The target is the sulfurtransferase complex subunit TusB from Photobacterium: MLHIFTRSPFQSQAFSDAAAIISKNDSILLIQDAVIAATVEKSPIFQFHDAGVKIYLLAEDIVARGLQGKLRVDVNVVDYKGFVGLTVDNEAQMKWA

The starting binder is a nanobody (VHH) of 121 residues: QVQLQESGGGLEQPGGSLRLSCATSGVISGFFFVGWYRQAPGKQRELVATFFSDGTTYYADFVEGRFTISRDNAKNTVYLQMNGLRPEDTAVYYCHANLRRDDTGFFKNYWGQGTQVTVSS

Predicted complex (target, then binder):
Amino acid sequence: MLHIFTRSPFQSQAFSDAAAIISKNDSILLIQDAVIAATVEKSPIFQFHDAGVKIYLLAEDIVARGLQGKLRVDVNVVDYKGFVGLTVDNEAQMKWA
Amino acid sequence: QVQLQESGGGLEQPGGSLRLSCATSGVISGFFFVGWYRQAPGKQRELVATFFSDGTTYYADFVEGRFTISRDNAKNTVYLQMNGLRPEDTAVYYCHANLRRDDTGFFKNYWGQGTQVTVSS
Repeated sequence: MLHIFTRSPFQSQAFSDAAAIISKNDSILLIQDAVIAATVEKSPIFQFHDAGVKIYLLAEDIVARGLQGKLRVDVNVVDYKGFVGLTVDNEAQMKWA
Repeated sequence: QVQLQESGGGLEQPGGSLRLSCATSGVISGFFFVGWYRQAPGKQRELVATFFSDGTTYYADFVEGRFTISRDNAKNTVYLQMNGLRPEDTAVYYCHANLRRDDTGFFKNYWGQGTQVTVSS
């Protein structure tokens, strides 16, 4: 399953809520304000990264927010084509508001 | 049950135009994106264009400004306006939608049956 986050960890508890549901075989995609989660020191995505969950991030949303060079987690950066490809590769997606 | 219905394909001359439609039928609570893939004989399916729920659009490089994707919110229908058609645009065009059926937050992929676009040489 692909889990898609759209909101900042400072504005939402979505990452904490998802922790009980996300499994090691799932993937995470950060878009919109959620890309901020990859730029902060005590990010809730570290637990998923450390557990080996594949984490993807939309490059266009990093650029739009001026966050180039600010990534603190080794994540897979994708463009819009890669984003749509991830949804094709997974049978279902969960969008966390 | 949710279904996607493509229409608007057909035979056209080089430089001509076609407008593809993808209508969503059935009960849905929202969409994440709706777009188009194409598949030519002997080739892999490739992304053409995508319309996202926030109004953002994506086009593959080979589109080169010739196609425009748009949505009629009232009709739950997405359009692909195809101008400047070339023989290499000949393919089956598939509607692809990522739709939510209820308020659980789950989205699923849906595919249309495909509509043939043929551009004569």

The site has a helical side, including the target's Tyr80, Lys81, Phe83, Val84 and Thr87, and a strand side, including its Ile4 and Ala92 through Lys95. The binder's CDR2 and framework lie against the helical side, CDR3 follows the strand, and CDR1 reaches both. Residues are numbered sequentially along each chain, without an antibody numbering scheme.

Every structure and binding effect described here is a computational prediction, not a measurement. Each trial edits the binder and is compared with the incumbent, the best design so far.

## Trial 1: positions 107 and 109

Does Phe107Thr + Asn109Gln push affinity up or down? Down, by a large predicted margin. In the incumbent, Phe107 makes a backbone hydrogen bond with the target's Gln93 and rests against its Lys95, while Asn109 hydrogen-bonds to the target backbone at Thr87 and Asn90. The variant cannot be placed reliably, and the effects of these CDR3 edits cannot be separated.

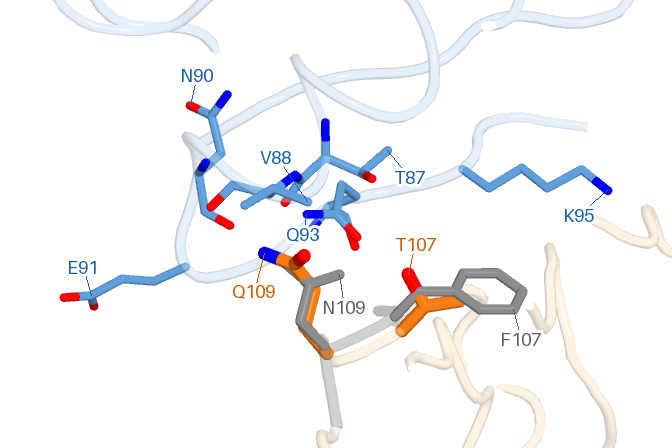
Phe107Thr + Asn109Gln laid onto the earlier pose near the target's Thr87, Asn90, Gln93 and Lys95, with old side chains gray, new ones orange and target residues blue. Dashes in these pictures mark polar contacts in a single prediction; the text follows the consensus of the predictions, so the two can differ.

## Trial 2: position 104

Would Thr104Ser bind any differently from the incumbent? No, the prediction is essentially the same. Either side chain only grazes the target's Met94, so the methyl group removed from CDR3 probably has little to do. The incumbent stays.

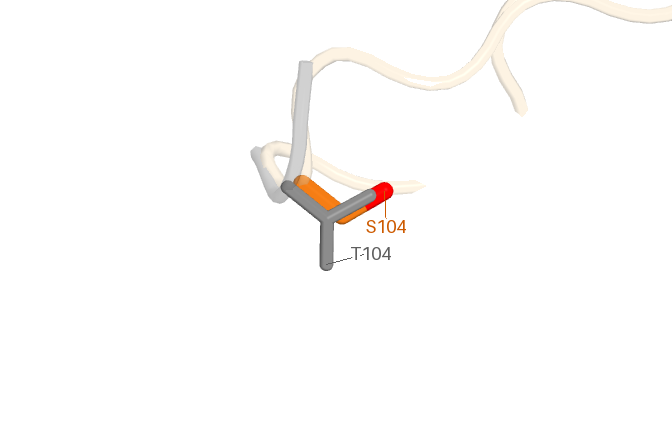
Thr104Ser, with no target residue close enough to draw.

## Trial 3: positions 32 and 109

Does Phe32Ile + Asn109Tyr make a weaker binder? Yes, it is predicted to be far weaker. CDR1's Phe32 nestles among the target's Ile4, Ile31, Phe83 and Lys95, and Asn109 bonds to the target backbone. With the ring gone from one spot and a bulky ring added at the other, no convincing complex emerges. Either edit could be responsible.

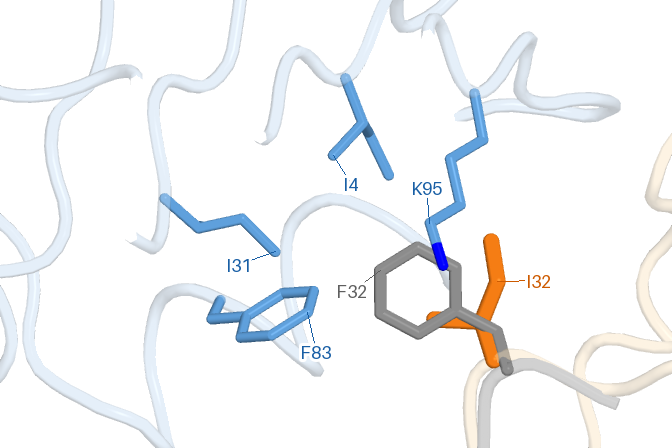
Phe32Ile laid onto the earlier pose, among the target's Ile4, Ile31, Phe83 and Lys95.

## Trial 4: positions 33 and 96

Which way does Phe33Lys + His96Leu shift affinity? Downward, in the prediction. CDR1's Phe33 covers the target's Val84 and Thr87, and CDR3's His96 brushes the same area. The variant adopts a different pose, where neither new residue keeps a consistent hold on the target. Lysine's charge may suit this largely nonpolar patch poorly, though the edit is not tested alone.

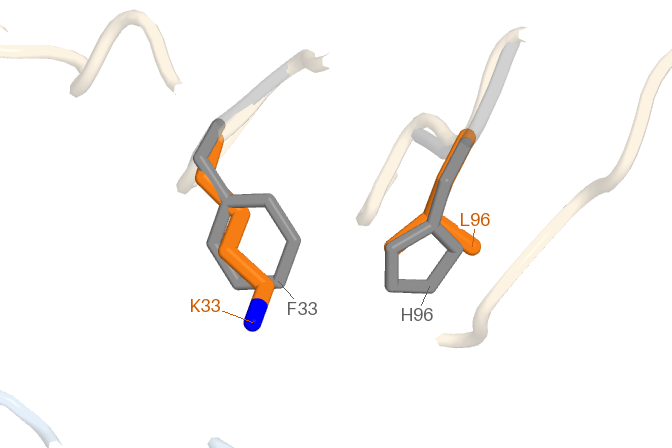
Phe33Lys + His96Leu, with the old binder laid onto the new pose and no target residue close enough to draw.

## Trial 5: positions 52 and 56

Does Phe52Trp + Thr56Ile gain or lose affinity? It gains predicted affinity and becomes the incumbent. Both CDR2 positions keep their target partners: Tyr80, Phe83 and Val84 for position 52, and Tyr80 for position 56. More hydrophobic surface against this patch is a plausible cause, but neither edit can claim it alone.

Elsewhere, the binder's Asn109 settles against the target's Thr87 and gives up its bond to Asn90. The binder's Phe32 and Thr50 also ease away from the target's Ile31 and Val84, respectively.

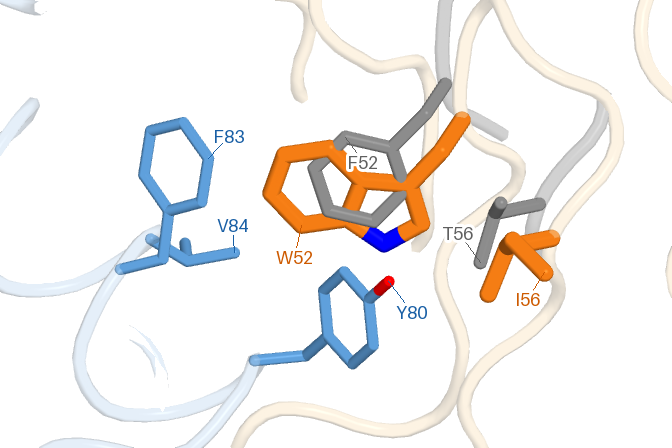
Phe52Trp + Thr56Ile beside the target's Tyr80, Phe83 and Val84.

## Trial 6: position 56

Does Ile56Ala move affinity up or down? Up, by the computation, so alanine is carried forward alongside Trp52. It still touches the target's Tyr80, which suggests that isoleucine is more than this spot needs. Over in CDR3, Lys108 picks up the target's Ala92, while Gly105 loses a backbone hydrogen bond with the target's Lys95. These contacts do not clearly explain the gain.

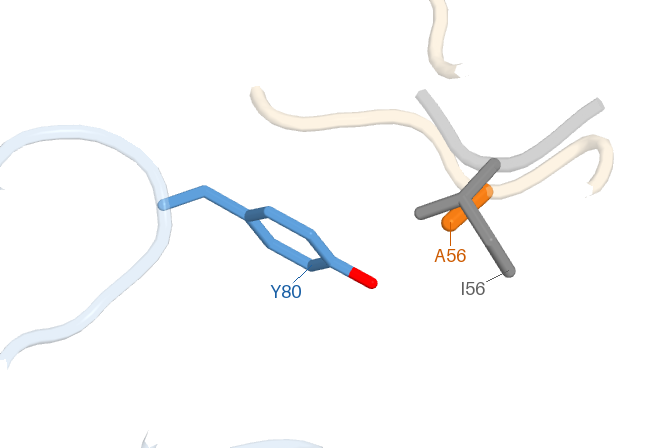
Ile56Ala next to the target's Tyr80.

## Trial 7: positions 33 and 106

Would Phe33Gln + Phe106Thr change how well the binder holds on? Yes, it is expected to bind far more weakly. Phe33 lies over the target's Val84 and Thr87, and CDR3's Phe106 over its Met1 and Met94. Polar replacements leave no dependable pose, probably because hydrophobic cover is lost, though each ring's share is unknown.

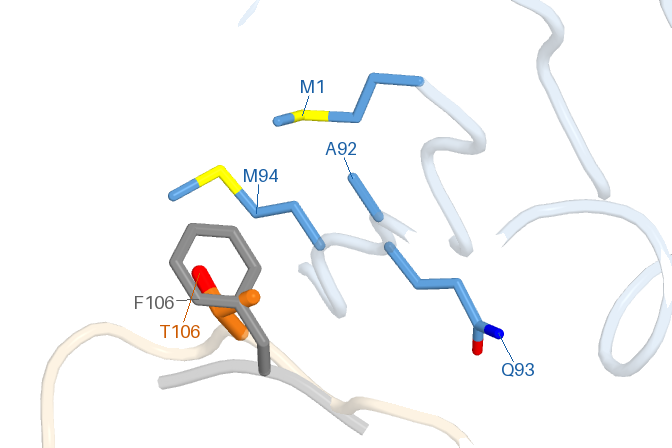
Phe106Thr near the target's Met1, Ala92, Gln93 and Met94.

## Trial 8: position 107

Is the Phe107Leu variant a weaker binder? Yes, much weaker in the model. Leucine keeps both the backbone bond to the target's Gln93 and the contact with its Lys95. Although some new contacts form elsewhere, the binder's Ala56, Lys108 and Asn109 all lose interactions, and its Arg100 comes near the similarly positive Lys95. The flat ring may seat CDR3 in a way leucine cannot.

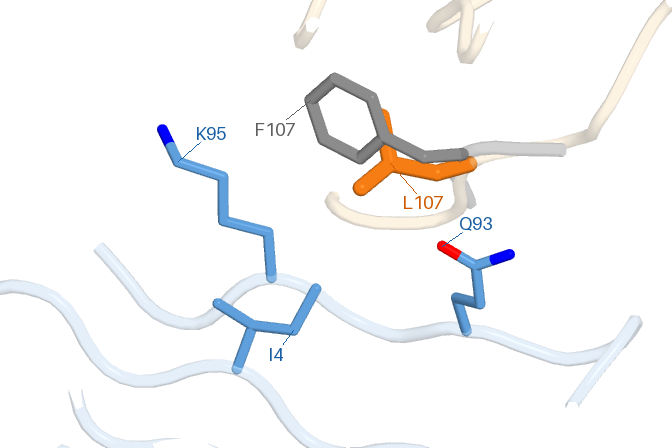
Phe107Leu with the target's Ile4, Gln93 and Lys95.

## Trial 9: position 98

In which direction does Asn98Ser take affinity? Sharply downward, according to the prediction. Serine still hydrogen-bonds to the target's Gln93, but the pose shifts: the binder's Ala56 leaves the target's Tyr80, and its Asn109 loses a hydrogen bond and close contact with Thr87. Perhaps the shorter CDR3 side chain can reach its partner only at a cost to the wider fit.

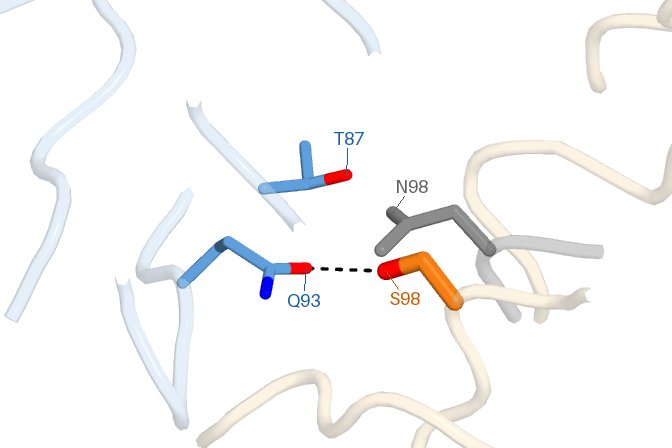
Asn98Ser near the target's Thr87 and Gln93.

## Trial 10: position 105

Is affinity gained or lost with Gly105Asn? Neither; computed affinity is about the same, and glycine stays. Glycine just skims the target's Met94, whereas asparagine makes a backbone hydrogen bond with its Lys95. That bond comes and goes between designs, and gaining it brings no evident benefit here.

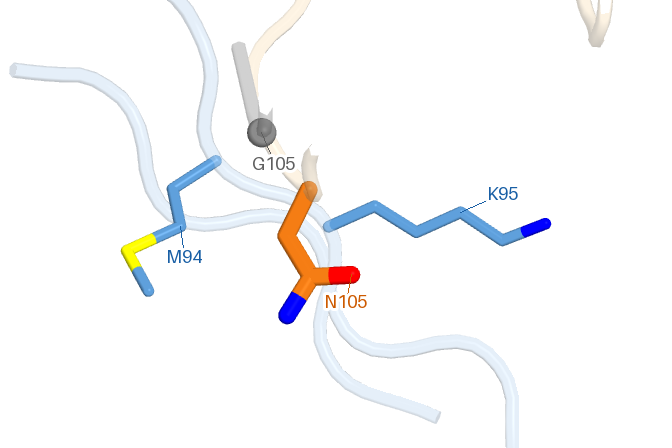
Gly105Asn beside the target's Met94 and Lys95.

## Trial 11: position 58

Does Tyr58Trp raise or lower affinity? It raises predicted affinity and joins Trp52 and Ala56 in a new incumbent. Both rings lie against the target's Tyr80 and Lys81. With the partners unchanged, the likely explanation is that the broader indole in CDR2 better covers the tyrosine ring and the lysine's hydrocarbon stem.

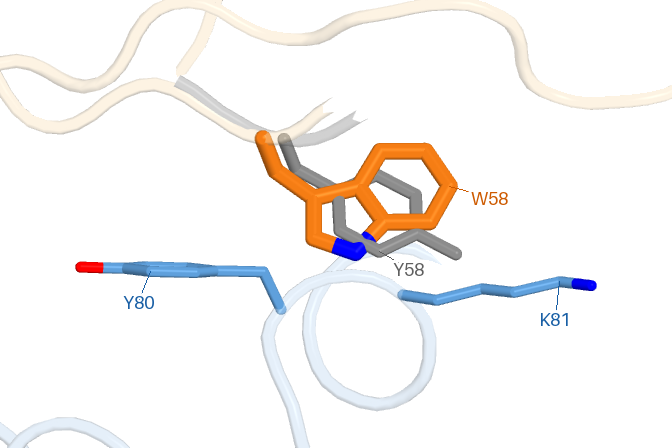
Tyr58Trp against the target's Tyr80 and Lys81.

## Trial 12: position 56

Would Ala56Val bind differently from the incumbent? No, the modelled binding is much the same, so alanine is retained. Valine touches the target's Tyr80 just as alanine does. Taken with the earlier isoleucine, this suggests that the position accepts modest bulk without rewarding it.

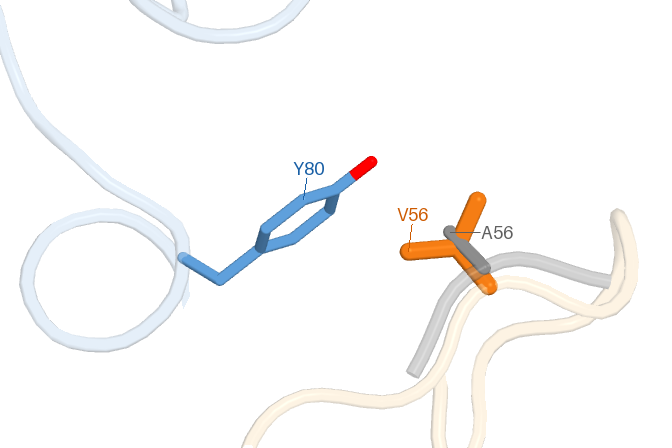
Ala56Val next to the target's Tyr80.

## Trial 13: position 107

Does Phe107Ile weaken binding? Yes, greatly, in the prediction. Isoleucine preserves the backbone bond to the target's Gln93 and leans on both Gln93 and Lys95. The binder's Tyr37 and Asn98 even gain contacts. As with leucine, however, its Lys108 leaves the target's Ala92 and its Arg100 approaches Lys95. Being hydrophobic appears not to be enough here.

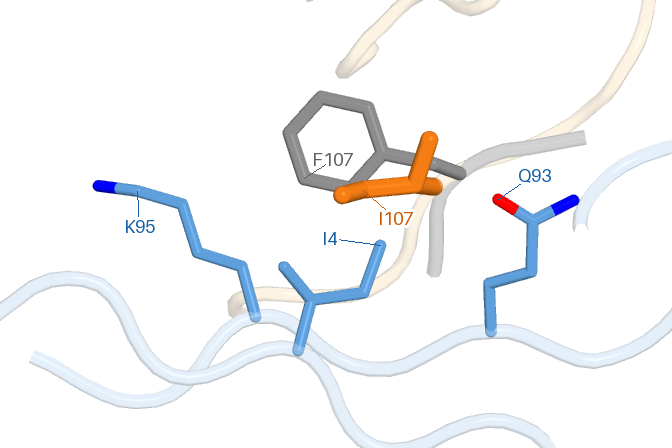
Phe107Ile with the target's Ile4, Gln93 and Lys95.

## Trial 14: position 54

Which way does Asp54Ala move affinity? Predicted affinity drops. CDR2's Asp54 sits near the target's Asp61, so alanine removes an apparent repulsion, but it finds no lasting contact of its own. The binder's Lys108 loses the target's Ala92, while Gly105 regains its backbone bond to the target's Lys95. The contacts leave the drop unexplained; aspartate may help shape the CDR2 turn.

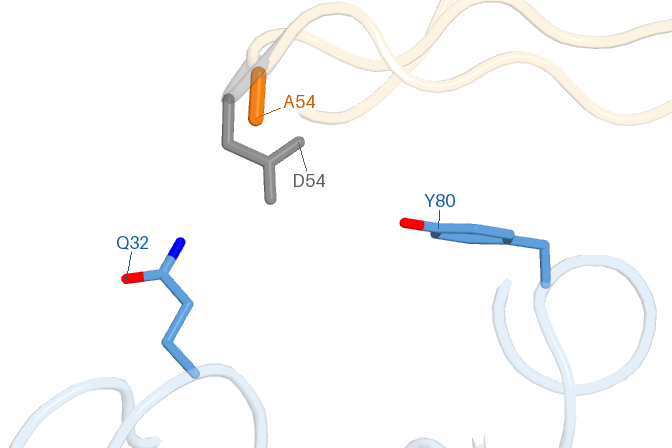
Asp54Ala with the target's Gln32 and Tyr80.

## Trial 15: positions 98 and 107

Does Asn98Ile + Phe107Met gain affinity or lose it? It loses a great deal of predicted affinity, and no reliable binding arrangement is found. Isoleucine's side chain cannot replace Asn98's hydrogen bond to the target's Gln93, and methionine lacks the ring that Phe107 sets against the target's Lys95. Both positions have already proved sensitive, so either may contribute.

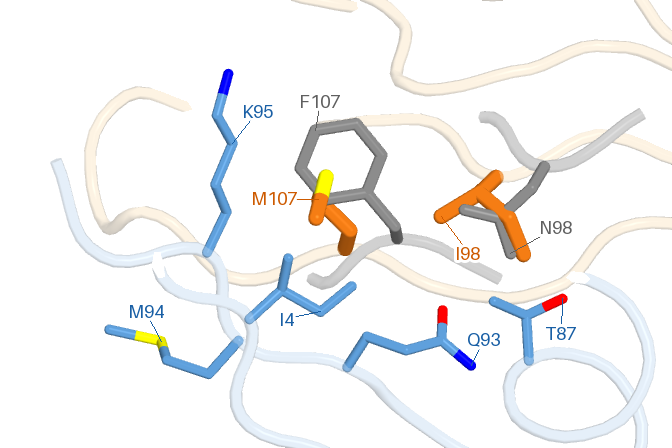
Asn98Ile + Phe107Met near the target's Ile4, Thr87, Gln93, Met94 and Lys95.

## Trial 16: position 52

Does Trp52Glu push affinity up or down? Far down, the computation says, with no trustworthy pose remaining. Tryptophan spans the target's Tyr80, Phe83 and Val84. Glutamate offers much less nonpolar surface, and burying its charge against those residues is probably costly.

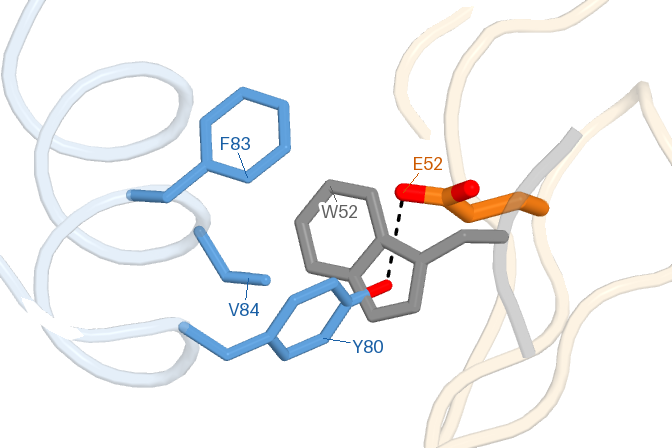
Trp52Glu beside the target's Tyr80, Phe83 and Val84.

## Trial 17: position 107

Would Phe107Ser bind any differently? Yes, far more weakly, as modelled. Serine hydrogen-bonds to the target's Gln93, but the backbone pairing and the side-chain contact with Lys95 disappear. The binder's Lys108 again loses the target's Ala92, and new contacts from its Tyr37 and Gly105 do not compensate. Small and polar seems no better a substitute for the ring than aliphatic.

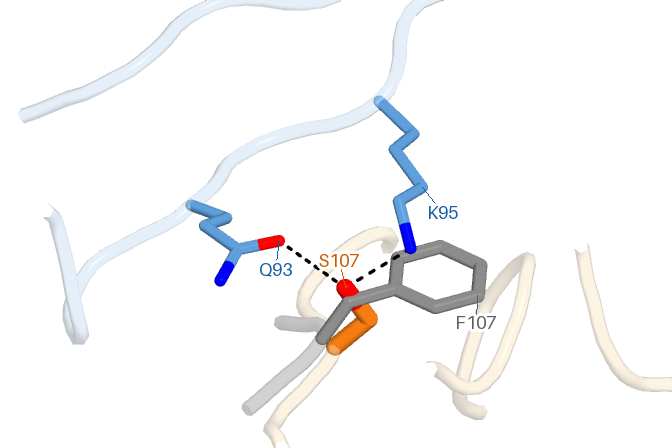
Phe107Ser near the target's Gln93 and Lys95.

## Trial 18: positions 32 and 50

Does Phe32Tyr + Thr50Ser make the binder weaker? Yes, the predicted loss is large, and the variant has no well-defined place on the target. Tyrosine adds a hydroxyl to the ring lying among the target's Ile4, Ile31, Phe83 and Lys95. Serine trims a CDR2 residue that only brushes the target's Val84. The first looks more disruptive, but this pair cannot establish that.

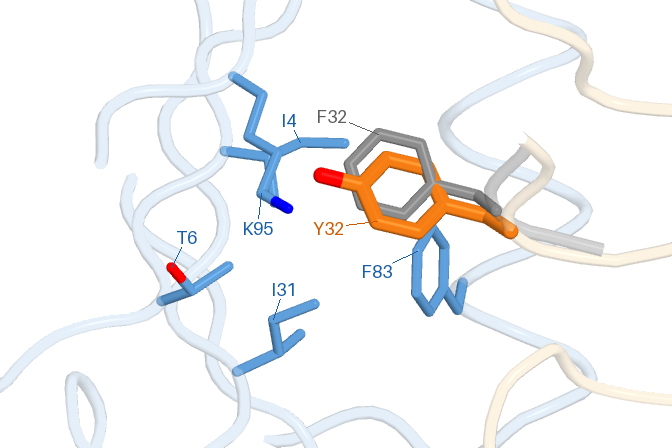
Phe32Tyr among the target's Ile4, Thr6, Ile31, Phe83 and Lys95.

## Trial 19: position 32

In which direction does Phe32Tyr alone shift affinity? Steeply downward, in the prediction. Tyrosine keeps the target's Ile4 and Phe83 but loses its Ile31 and Lys95. This mostly hydrophobic pocket seems to accommodate a hydroxyl poorly. The edit is thus enough for a large loss by itself, while the effect of Thr50Ser remains unknown.

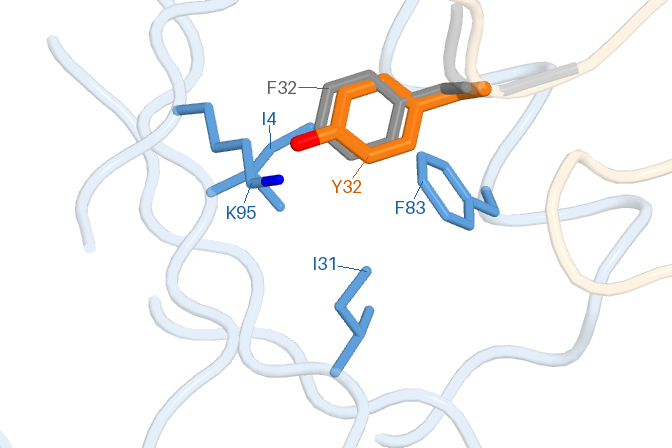
Phe32Tyr with the target's Ile4, Ile31, Phe83 and Lys95.

## What the target wants

The best design overall comes from trial 11 and carries Phe52Trp + Thr56Ala + Tyr58Trp, all in CDR2. It is predicted to bind far better than the start, with a confidently modelled interface.

Its sequence is: QVQLQESGGGLEQPGGSLRLSCATSGVISGFFFVGWYRQAPGKQRELVATFWSDGATWYADFVEGRFTISRDNAKNTVYLQMNGLRPEDTAVYYCHANLRRDDTGFFKNYWGQGTQVTVSS

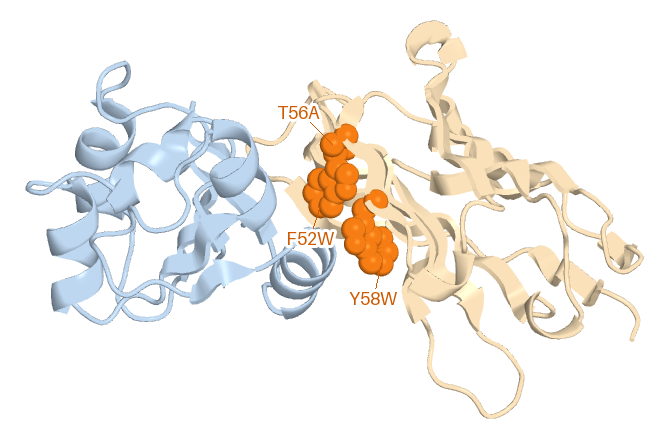
The final complex, with the target pale blue, the binder pale orange and side chains that differ from the start as orange spheres.

On the helical side, the predictions favor broad aromatic cover: the binder's Trp52 over the target's Tyr80, Phe83 and Val84, and its Trp58 over Tyr80 and Lys81. Between them, binder position 56 does well with alanine or valine. Asp54 is preferred to alanine despite the nearby negative charge.

Toward the strand, they favor keeping what is there: Phe32 in the pocket by the target's Ile4 and Phe83, Phe107 against its Lys95, and Asn98 bonded to its Gln93. The binder's Phe33, Phe106 and Asn109 also look worth keeping, though they are only ever edited in pairs. The conservative edits at binder positions 104 and 105 make little difference.

The changes to avoid, by these predictions, are a negative charge at binder position 52, a hydroxyl on the ring at 32, a shortening to serine at 98, and a nonaromatic side chain at 107, even one that appears to keep the same contacts.